# Shaping a nanobody against a Haladaptatus DUF5666 domain

The starting design is a 113-residue nanobody that lays its three CDR loops and part of its framework across the strands and loops of its target, a DUF5666 domain-containing protein from Haladaptatus. All structures and binding effects here are computed, and only experiments could confirm them.

Target sequence: MTLVQTLGDVELGERIRMTVDGDSTIEGEATPVDYDPEERLRVEIDGEEDSRVRRDVRADRKNGDWTTPKVRRYTPNQGDWAVRGVVTDVRIEER

Starting nanobody: QVQLQESGGGLVQAGGSLRLSCAASGNRYSIYFMGWYRQAPGKEREFVAAIFWDGDTDYADSVKGRFTISRDNAKNTVYLQMNSLKPEDTAVYYCASGSNDYWGQGTQVTVSS

Co-folded model of the target and the binder:
């Protein structure tokens, strides 16, 4: 399965472990997934309780081709989602 | 495709209130992250307020205590209650969905002194 298909099949409360840029790891529980197989993927990662940092994973489909999923971080009080890296591997663990 | 339609703008006197609405169509999950942004003539667009999938909120410092964002999932609609309006709040207000990937066309808010 592709990275997008793996993320798109995630159920609420399942734990996501991702490798970012081939060397760092981000993990947490998935929020409800916004997945349209013809258009877009977005899922927010919840579970960073000690840091209170909000992250999501975003990919888009253009002309039949998916962009590589990217991890973004929310900036409080400024309303920005900034790219922090690309997802290079994803594993889903049951809760 | 998600489409967003803002409404509720208009002319109001300083100290007054308005309630903006942003109705989303085409996708029930489009309101997982919704934000309000505004742009005054000659200025860059700035953040106003956001609501997340879990109902938590975030505000720009300039509007804290005066503006309240809320969501009605059954209506697929996000609201911005604006109280104690000031002339400095005059702007076109835009809603955005999907972490700023879908934008409405904007609604004008004009606050007169």
């Amino acid at each position: 399965m592709t990275l997008v298909q793996t993320l798109g099949d995630v159920e609420l409360g399942e734990r996501i472990r991702m490798t970012v840029d081939g060397d760092s790891t981000i993990e947490g529980e998935a929020t409800p997934v916004d997945y349209d197989p013809e258009e877009r993927l977005r899922v927010e990662i919840d579970g960073e309780e000690d840091s209170r940092v909000r992250r999501d994973v975003r990919a888009d489909r253009k002309n039949g081709d998916w962009t590589t999923p990217k991890v973004r971080r929310y900036t409080p009080n400024q309303g920005d989602w900034a790219v922090r890296g690309v997802v290079t591997d994803v594993r889903i663990e049951e809760r | 495709q998600v489409q967003l339609q803002e409404s509720g703008g208009g002319l109001v006197q300083a100290g007054g209130s308005l309630r903006l609405s942003c109705a989303a169509s085409g996708n029930r999950y489009s309101i997982y992250f919704m934000g309000w942004y505004r742009q005054a003539p000659g200025k860059e667009r700035e953040f106003v307020a956001a609501i997340f999938w879990d109902g938590d909120t975030d505000y720009a410092d300039s509007v804290k205590g005066r503006f309240t964002i809320s969501r009605d999932n059954a209506k697929n609609t996000v609201y911005l209650q604006m109280n104690s309006l000031k002339p400095e709040d005059t702007a076109v207000y835009y809603c955005a969905s999907g972490s700023n990937d879908y934008w409405g066309q904007g609604t004008q808010v004009t606050v007169s002194s």

Numbering is sequential along each chain and follows no antibody scheme. CDR1 rests on the target's P32, D34, Y74 and W81, while CDR2 reaches from its T31 to R54 and N77. CDR3 faces the target's R40, R42, R58 and R72, and the framework meets its N77 to G79 loop. Each design is made from the current lead and compared with it.

## Around the target's Y74 and W81

Q: In the binder, F52 packs against the target's R54, Y74 and W81, D101 forms a salt bridge with its R58, and Y102 contacts its E39 and R40. Is F52W+D101Q+Y102H likely to make the binder stickier?

A: No, likely far less sticky. No reliable binding arrangement emerges, and the blame cannot be assigned to any one replacement.

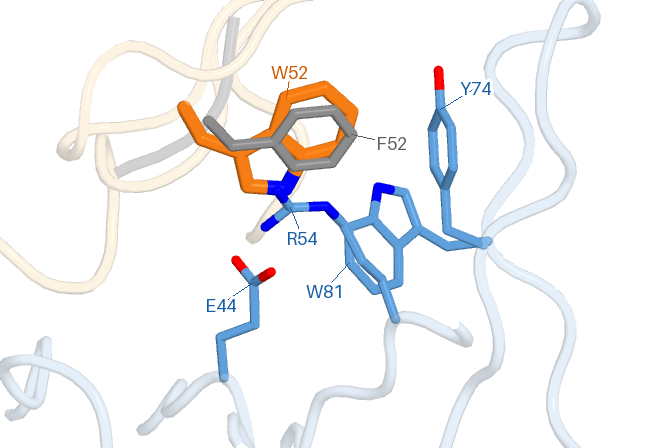
F52W, laid onto the earlier design's pose, near the target's R54, Y74 and W81, with the old side chain gray, the new one orange and target residues blue. Each close-up shows one of several predicted models, with close polar atoms joined by dashes; the text follows the consensus of the predictions, so the two can differ.

Q: The binder's F33, in CDR1, lies against the target's Y74 and W81. Would F33A hold the target more firmly?

A: No, less firmly, by prediction. Alanine only grazes the target's R42 and E44, so it probably gives up aromatic packing with little in return.

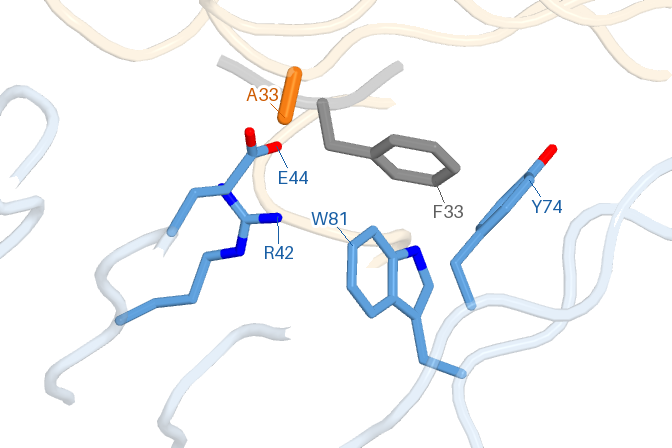
F33A with the target's R42, E44, Y74 and W81.

Q: In CDR3, S99 hydrogen-bonds to the target's R42, D56 and R72 and touches its W81. What is the effect of S99G?

A: Favourable: predicted binding improves, and this becomes the current lead. Glycine bonds to the target's R72 through its backbone. Having no side chain may let the loop settle better, outweighing the lost hydrogen bonds.

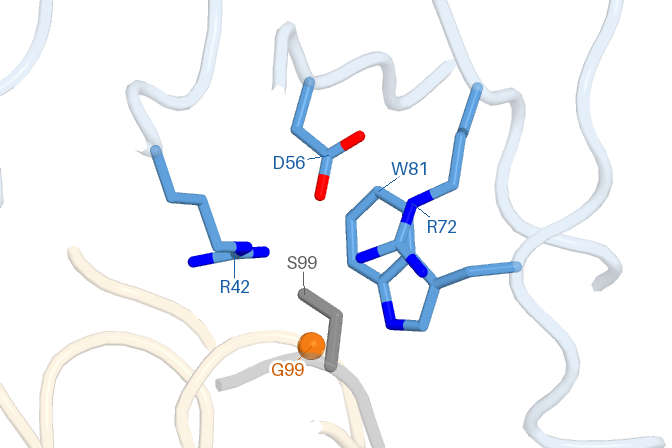
S99G with the target's R42, D56, R72 and W81.

## The CDR1 and CDR2 surface

Q: The binder's Y32 packs on the target's P32, F52 on its R54, Y74 and W81, and W53 on its T31 and D46. Does binding drop with Y32V+F52N+W53S?

A: Yes, it is predicted to drop sharply. V32 and N52 merely brush the target's R54, S53 finds no lasting partner, and the binder's D54 loses its salt bridge. Removing three aromatic side chains together probably strips away too much packing surface.

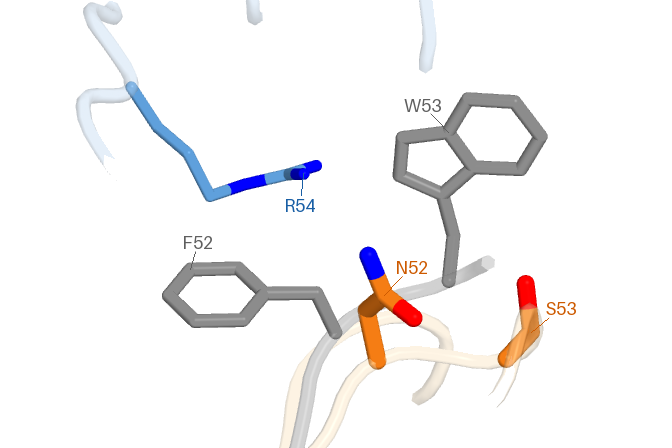
W53S and F52N near the target's R54, with the old binder laid onto the new pose.

Q: R28, in CDR1, has no regular contact with the target. Is R28I likely to make the binder stickier?

A: No, likely unchanged, and the lead keeps arginine. Isoleucine also stays clear of the target, which may explain the indifference.

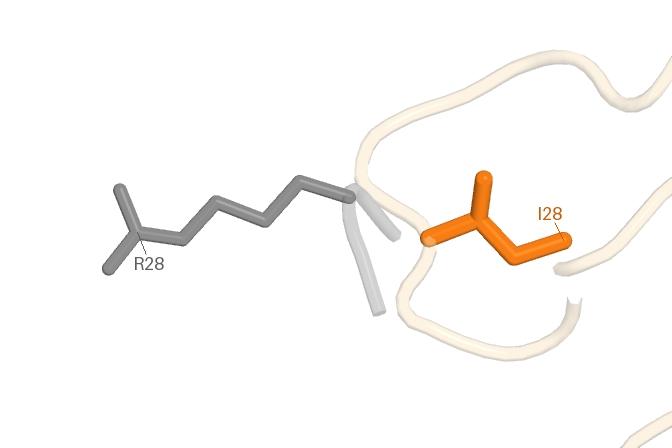
R28I, with no target residue close enough to draw.

Q: The binder's Y32 rests on the target's P32, while D54 and D56 in CDR2 both form salt bridges with the target's R54. Would Y32P+D54E+D56V grip more firmly?

A: Yes, more firmly in the prediction, and all three join the lead. The new proline lightly touches the target's T31, P32, R42 and E44. E54 keeps its salt bridge, and V56 packs against the target's S51 and R52. Proline may stiffen CDR1 while valine adds a useful nonpolar surface, but their contributions cannot be separated.

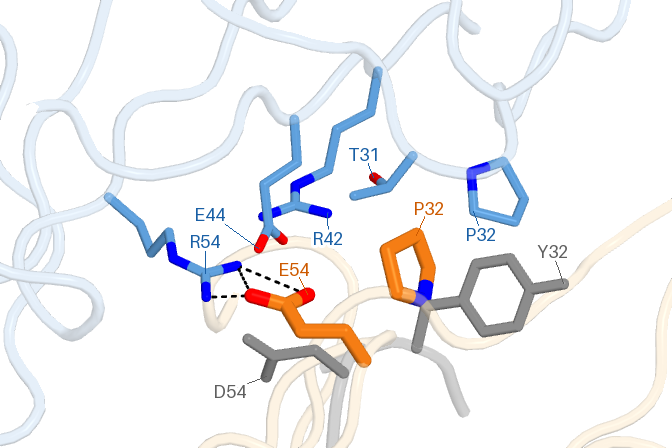
Y32P and D54E with the target's T31, P32, R42, E44 and R54.

Q: In CDR2, W53 covers the target's T31 and P32, and T57 skims its R52. In CDR3, N100 bonds to the target's G79 backbone and touches its W81. What does W53N+T57H+N100W do to binding?

A: Unfavourable: modelled binding suffers badly. H57 and W100 keep their predecessors' contacts, while N53 makes none that last. The lost tryptophan packing is a plausible cause, though it is not tested alone.

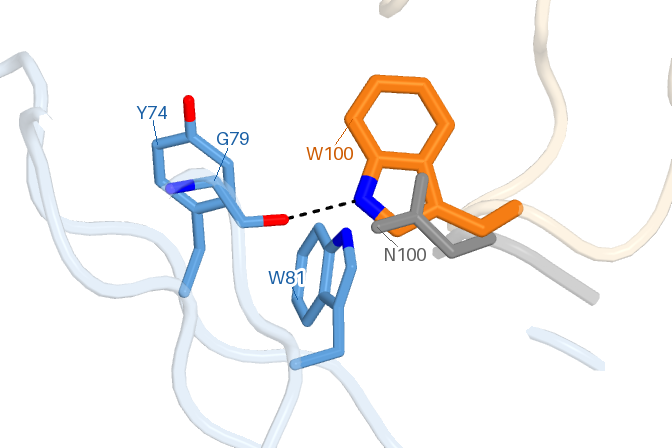
N100W with the target's Y74, G79 and W81.

Q: The binder's F33 still sits against the target's Y74 and W81. Does binding drop with F33D?

A: No, it is predicted to climb, and D33 enters the lead. Aspartate forms a salt bridge with the target's R42 and packs against its E44, despite their like charges. That bridge probably repays the lost ring, as alanine could not.

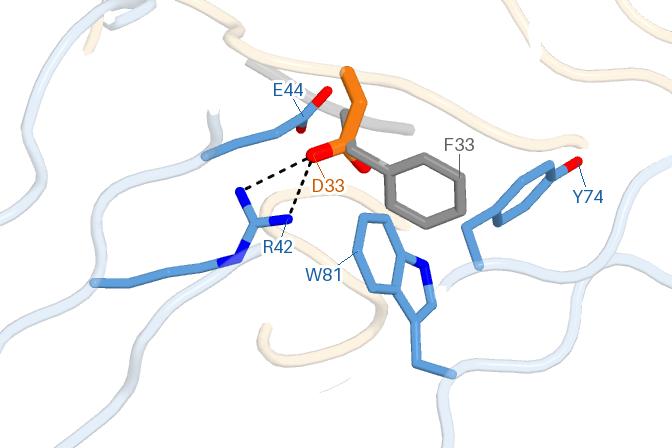
F33D with the target's R42, E44, Y74 and W81.

Q: F52, in CDR2, now packs against the target's R54 and Y74. Is F52S likely to make the binder stickier?

A: No, likely less sticky. Serine touches the target's R54 but misses Y74, and that arginine switches its salt bridge from the binder's E54 to D33. The ring may both supply packing and hold the arginine in place.

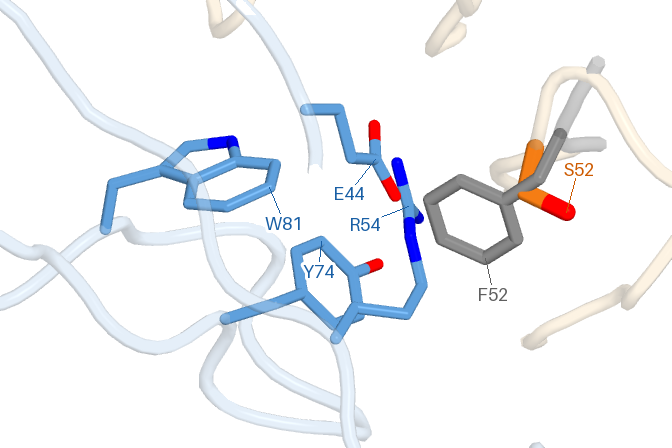
F52S with the target's E44, R54, Y74 and W81.

## The target's N77 loop and the CDR3 face

Q: The binder's D58 packs on the target's R52, Y74 and P76 and hydrogen-bonds to its Y74 and N77 backbone. G98 and G99 make backbone bonds to the target's R42 and R72, respectively. Would D58L+G98S+G99L hold on more firmly?

A: No, far less firmly, by prediction. The complex has no dependable pose to interpret. Lost polar bonds and crowding in CDR3 are both possible causes.

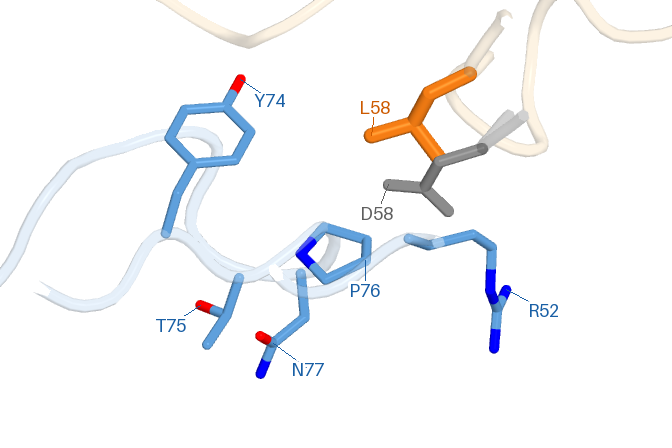
D58L with the target's R52, Y74, T75, P76 and N77.

Q: Y59, in CDR2, uses its backbone to hydrogen-bond to the target's N77. How does Y59Q affect binding?

A: Neutral: computed binding is essentially unaltered, and tyrosine stays. Glutamine makes the same backbone bond, so the side chain seems to matter little.

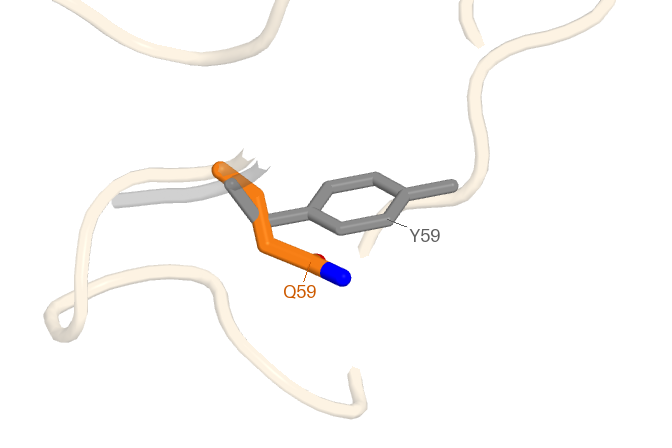
Y59Q, with no target residue near enough to be shown.

Q: In the current lead, N100 only brushes the target's G79 and W81. Does binding drop with N100S?

A: Yes, it drops in the model. Serine grazes only W81, while the binder's Y29 gains contacts with the target's V33 and D34. These changes offer no clear explanation.

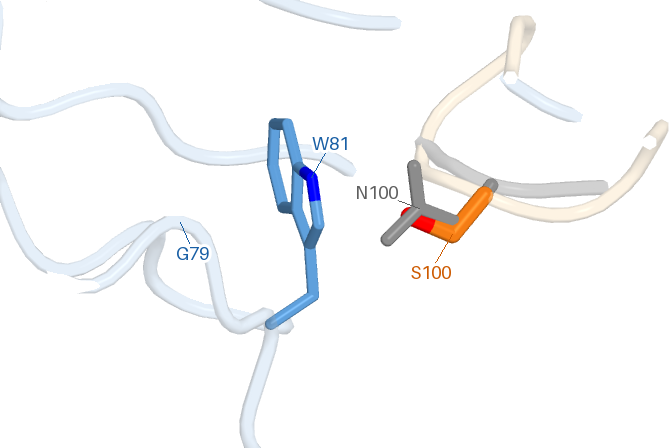
N100S with the target's G79 and W81.

Q: The backbone of G98, in CDR3, bonds to the target's R42. Is G98K likely to make the binder stickier?

A: No, likely much less sticky. Lysine gains a salt bridge with the target's D34, but the R42 bond goes, as does some packing by the binder's S30, D33 and W53. A long side chain here probably shifts the whole fit.

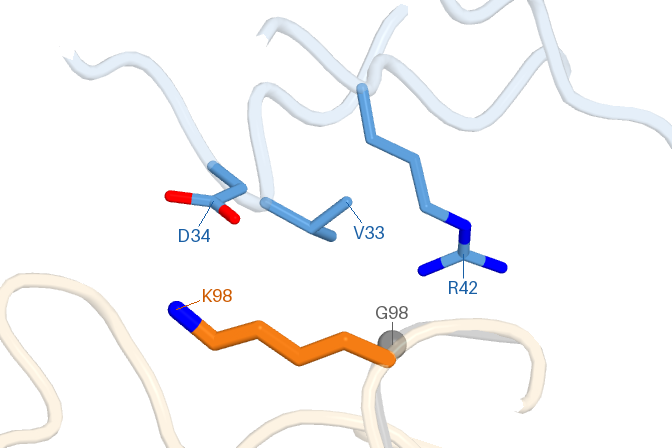
G98K with the target's V33, D34 and R42.

Q: The binder's D101 pairs with the target's R58 while lying near its like-charged D34. Would D101I give a firmer hold?

A: No, the expected hold is far weaker. Isoleucine packs against R58 but cannot balance its charge. The salt bridge appears to be worth more than relief from the nearby acid.

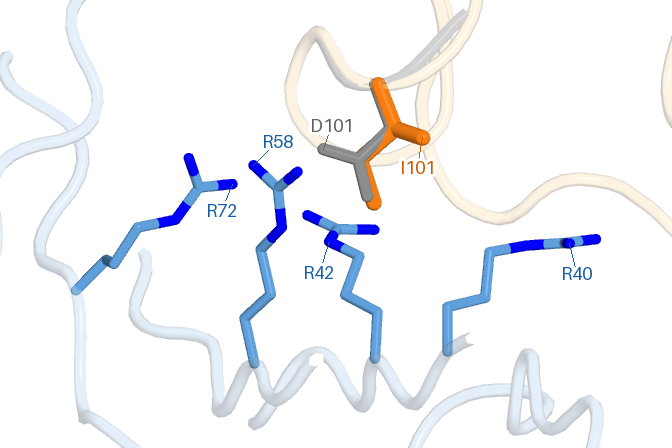
D101I with the target's R40, R42, R58 and R72.

Q: The binder's G99 meets the target's R72 through its backbone. What is the effect of G99E?

A: Unfavourable: predicted binding suffers heavily. Glutamate forms salt bridges with the target's R58 and R72, yet the binder's G98 and Y102 lose their hydrogen bonds. As with serine, a side chain here seems to hinder the loop's fit, even when its charge is complementary.

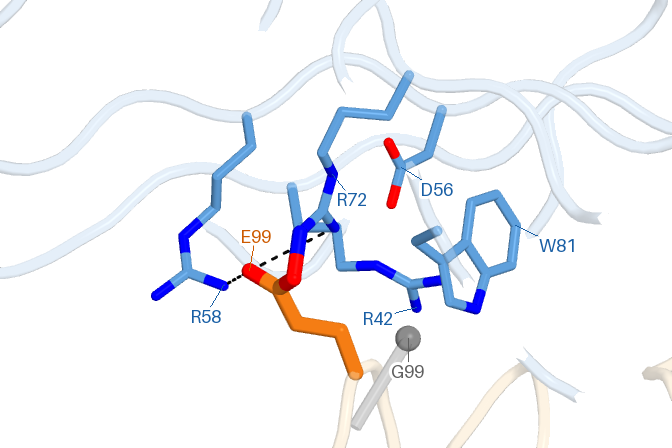
G99E with the target's R42, D56, R58, R72 and W81.

## Both sides of the target's R54

Q: D58, in CDR2, sits among the target's R52, Y74 and P76, bonding to Y74 and the N77 backbone. Does binding drop with D58A?

A: Yes, a drop is predicted. Alanine keeps no stable contact, the binder's V56 leaves the target's R52, and Y59 loses its bond to N77. Aspartate probably anchors this whole stretch.

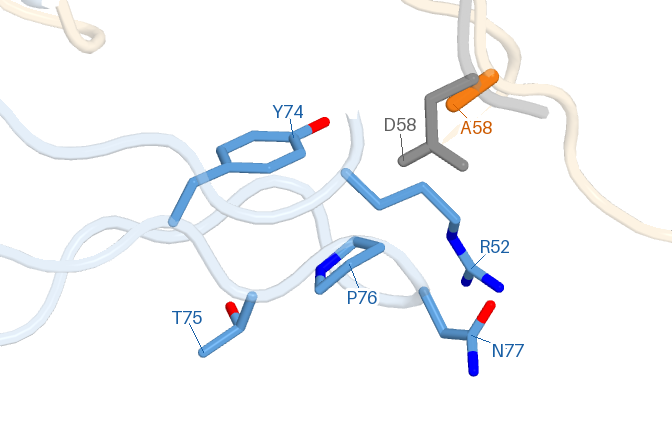
D58A with the target's R52, Y74, T75, P76 and N77.

Q: The binder's P32, in CDR1, lightly touches the target's T31, P32, R42 and E44. Is P32Q likely to make the binder stickier?

A: No, likely less sticky. Glutamine only skims the target's V33, and the binder's S30, D33 and W53 each lose a packing contact. Proline may serve mainly by shaping the loop.

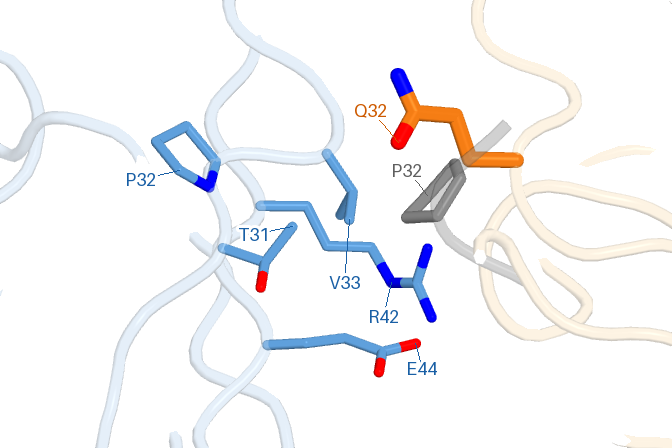
P32Q with the target's T31, P32, V33, R42 and E44.

Q: The binder's F52 lies against the target's R54 and Y74. Would F52Q hold the target more firmly?

A: No, much less firmly, by prediction. Like serine, glutamine keeps R54 but loses Y74, and the binder's E54 loses its salt bridge. A longer polar chain seems no substitute for a flat ring.

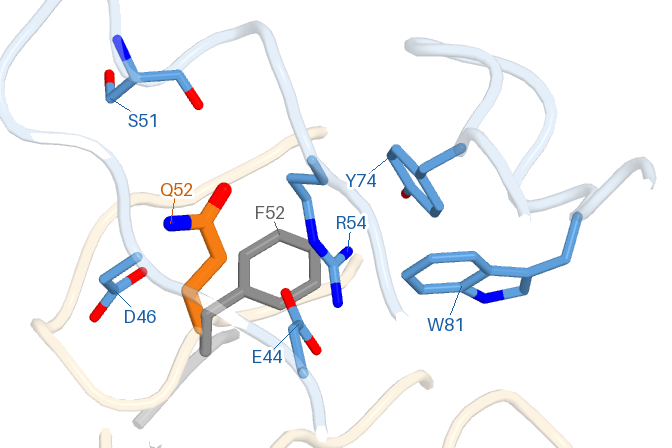
F52Q with the target's E44, R54, Y74 and W81 among its neighbours.

Q: The binder's D58 bonds to the target's Y74 and N77 backbone and packs on its R52, Y74 and P76. How does D58E affect binding?

A: Unfavourable: computed binding falls steeply. Glutamate keeps both hydrogen bonds but leaves R52. The binder's V56 also loses its packing, and Y59 its bond to N77. The extra carbon probably pushes the neighbours out of position.

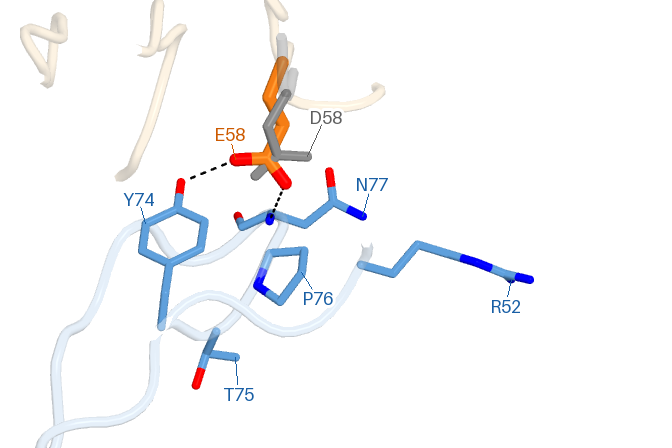
D58E with the target's R52, Y74, T75, P76 and N77.

## The whole interface

The best design overall carries Y32P+F33D+D54E+D56V+S99G. It is predicted to bind far better than the start, with a confidently modelled interface.

Final nanobody: QVQLQESGGGLVQAGGSLRLSCAASGNRYSIPDMGWYRQAPGKEREFVAAIFWEGVTDYADSVKGRFTISRDNAKNTVYLQMNSLKPEDTAVYYCASGGNDYWGQGTQVTVSS

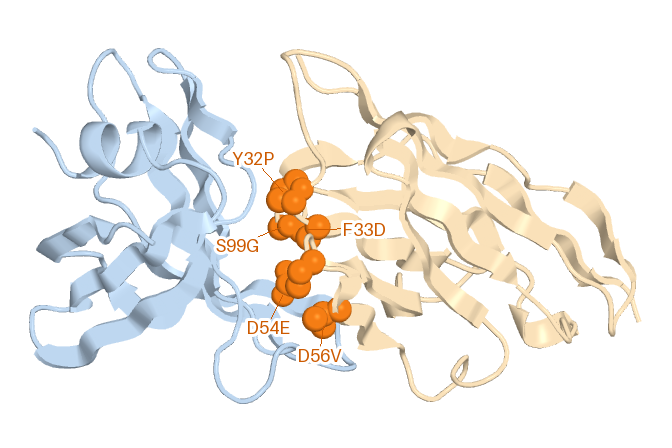
The final complex, with the target pale blue, the binder pale orange and side chains that differ from the start as orange spheres.

The predictions favour acids placed precisely against the target's arginines: the binder's D33 at R42 and D101 at R58. At binder position 58 they favour aspartate, which reaches the target's Y74 and N77 without displacing its own neighbours.

For packing, they favour the binder's F52 against the target's R54 and Y74, and probably W53 over its L12, T31 and P32, though W53 is never changed alone. The binder's E54 and V56 are supported only as a group with proline at 32, which also beats glutamine on its own.

In CDR3, the predictions favour glycines at 98 and 99, whose backbones meet the target's R42 and R72, and asparagine over serine at 100. Binder positions 28 and 59 each tolerate the one replacement tried. They argue against small or polar substitutes for F52, a shorter or longer side chain at 58, a nonpolar residue at 101, and bulk at either glycine, even when it brings a new salt bridge.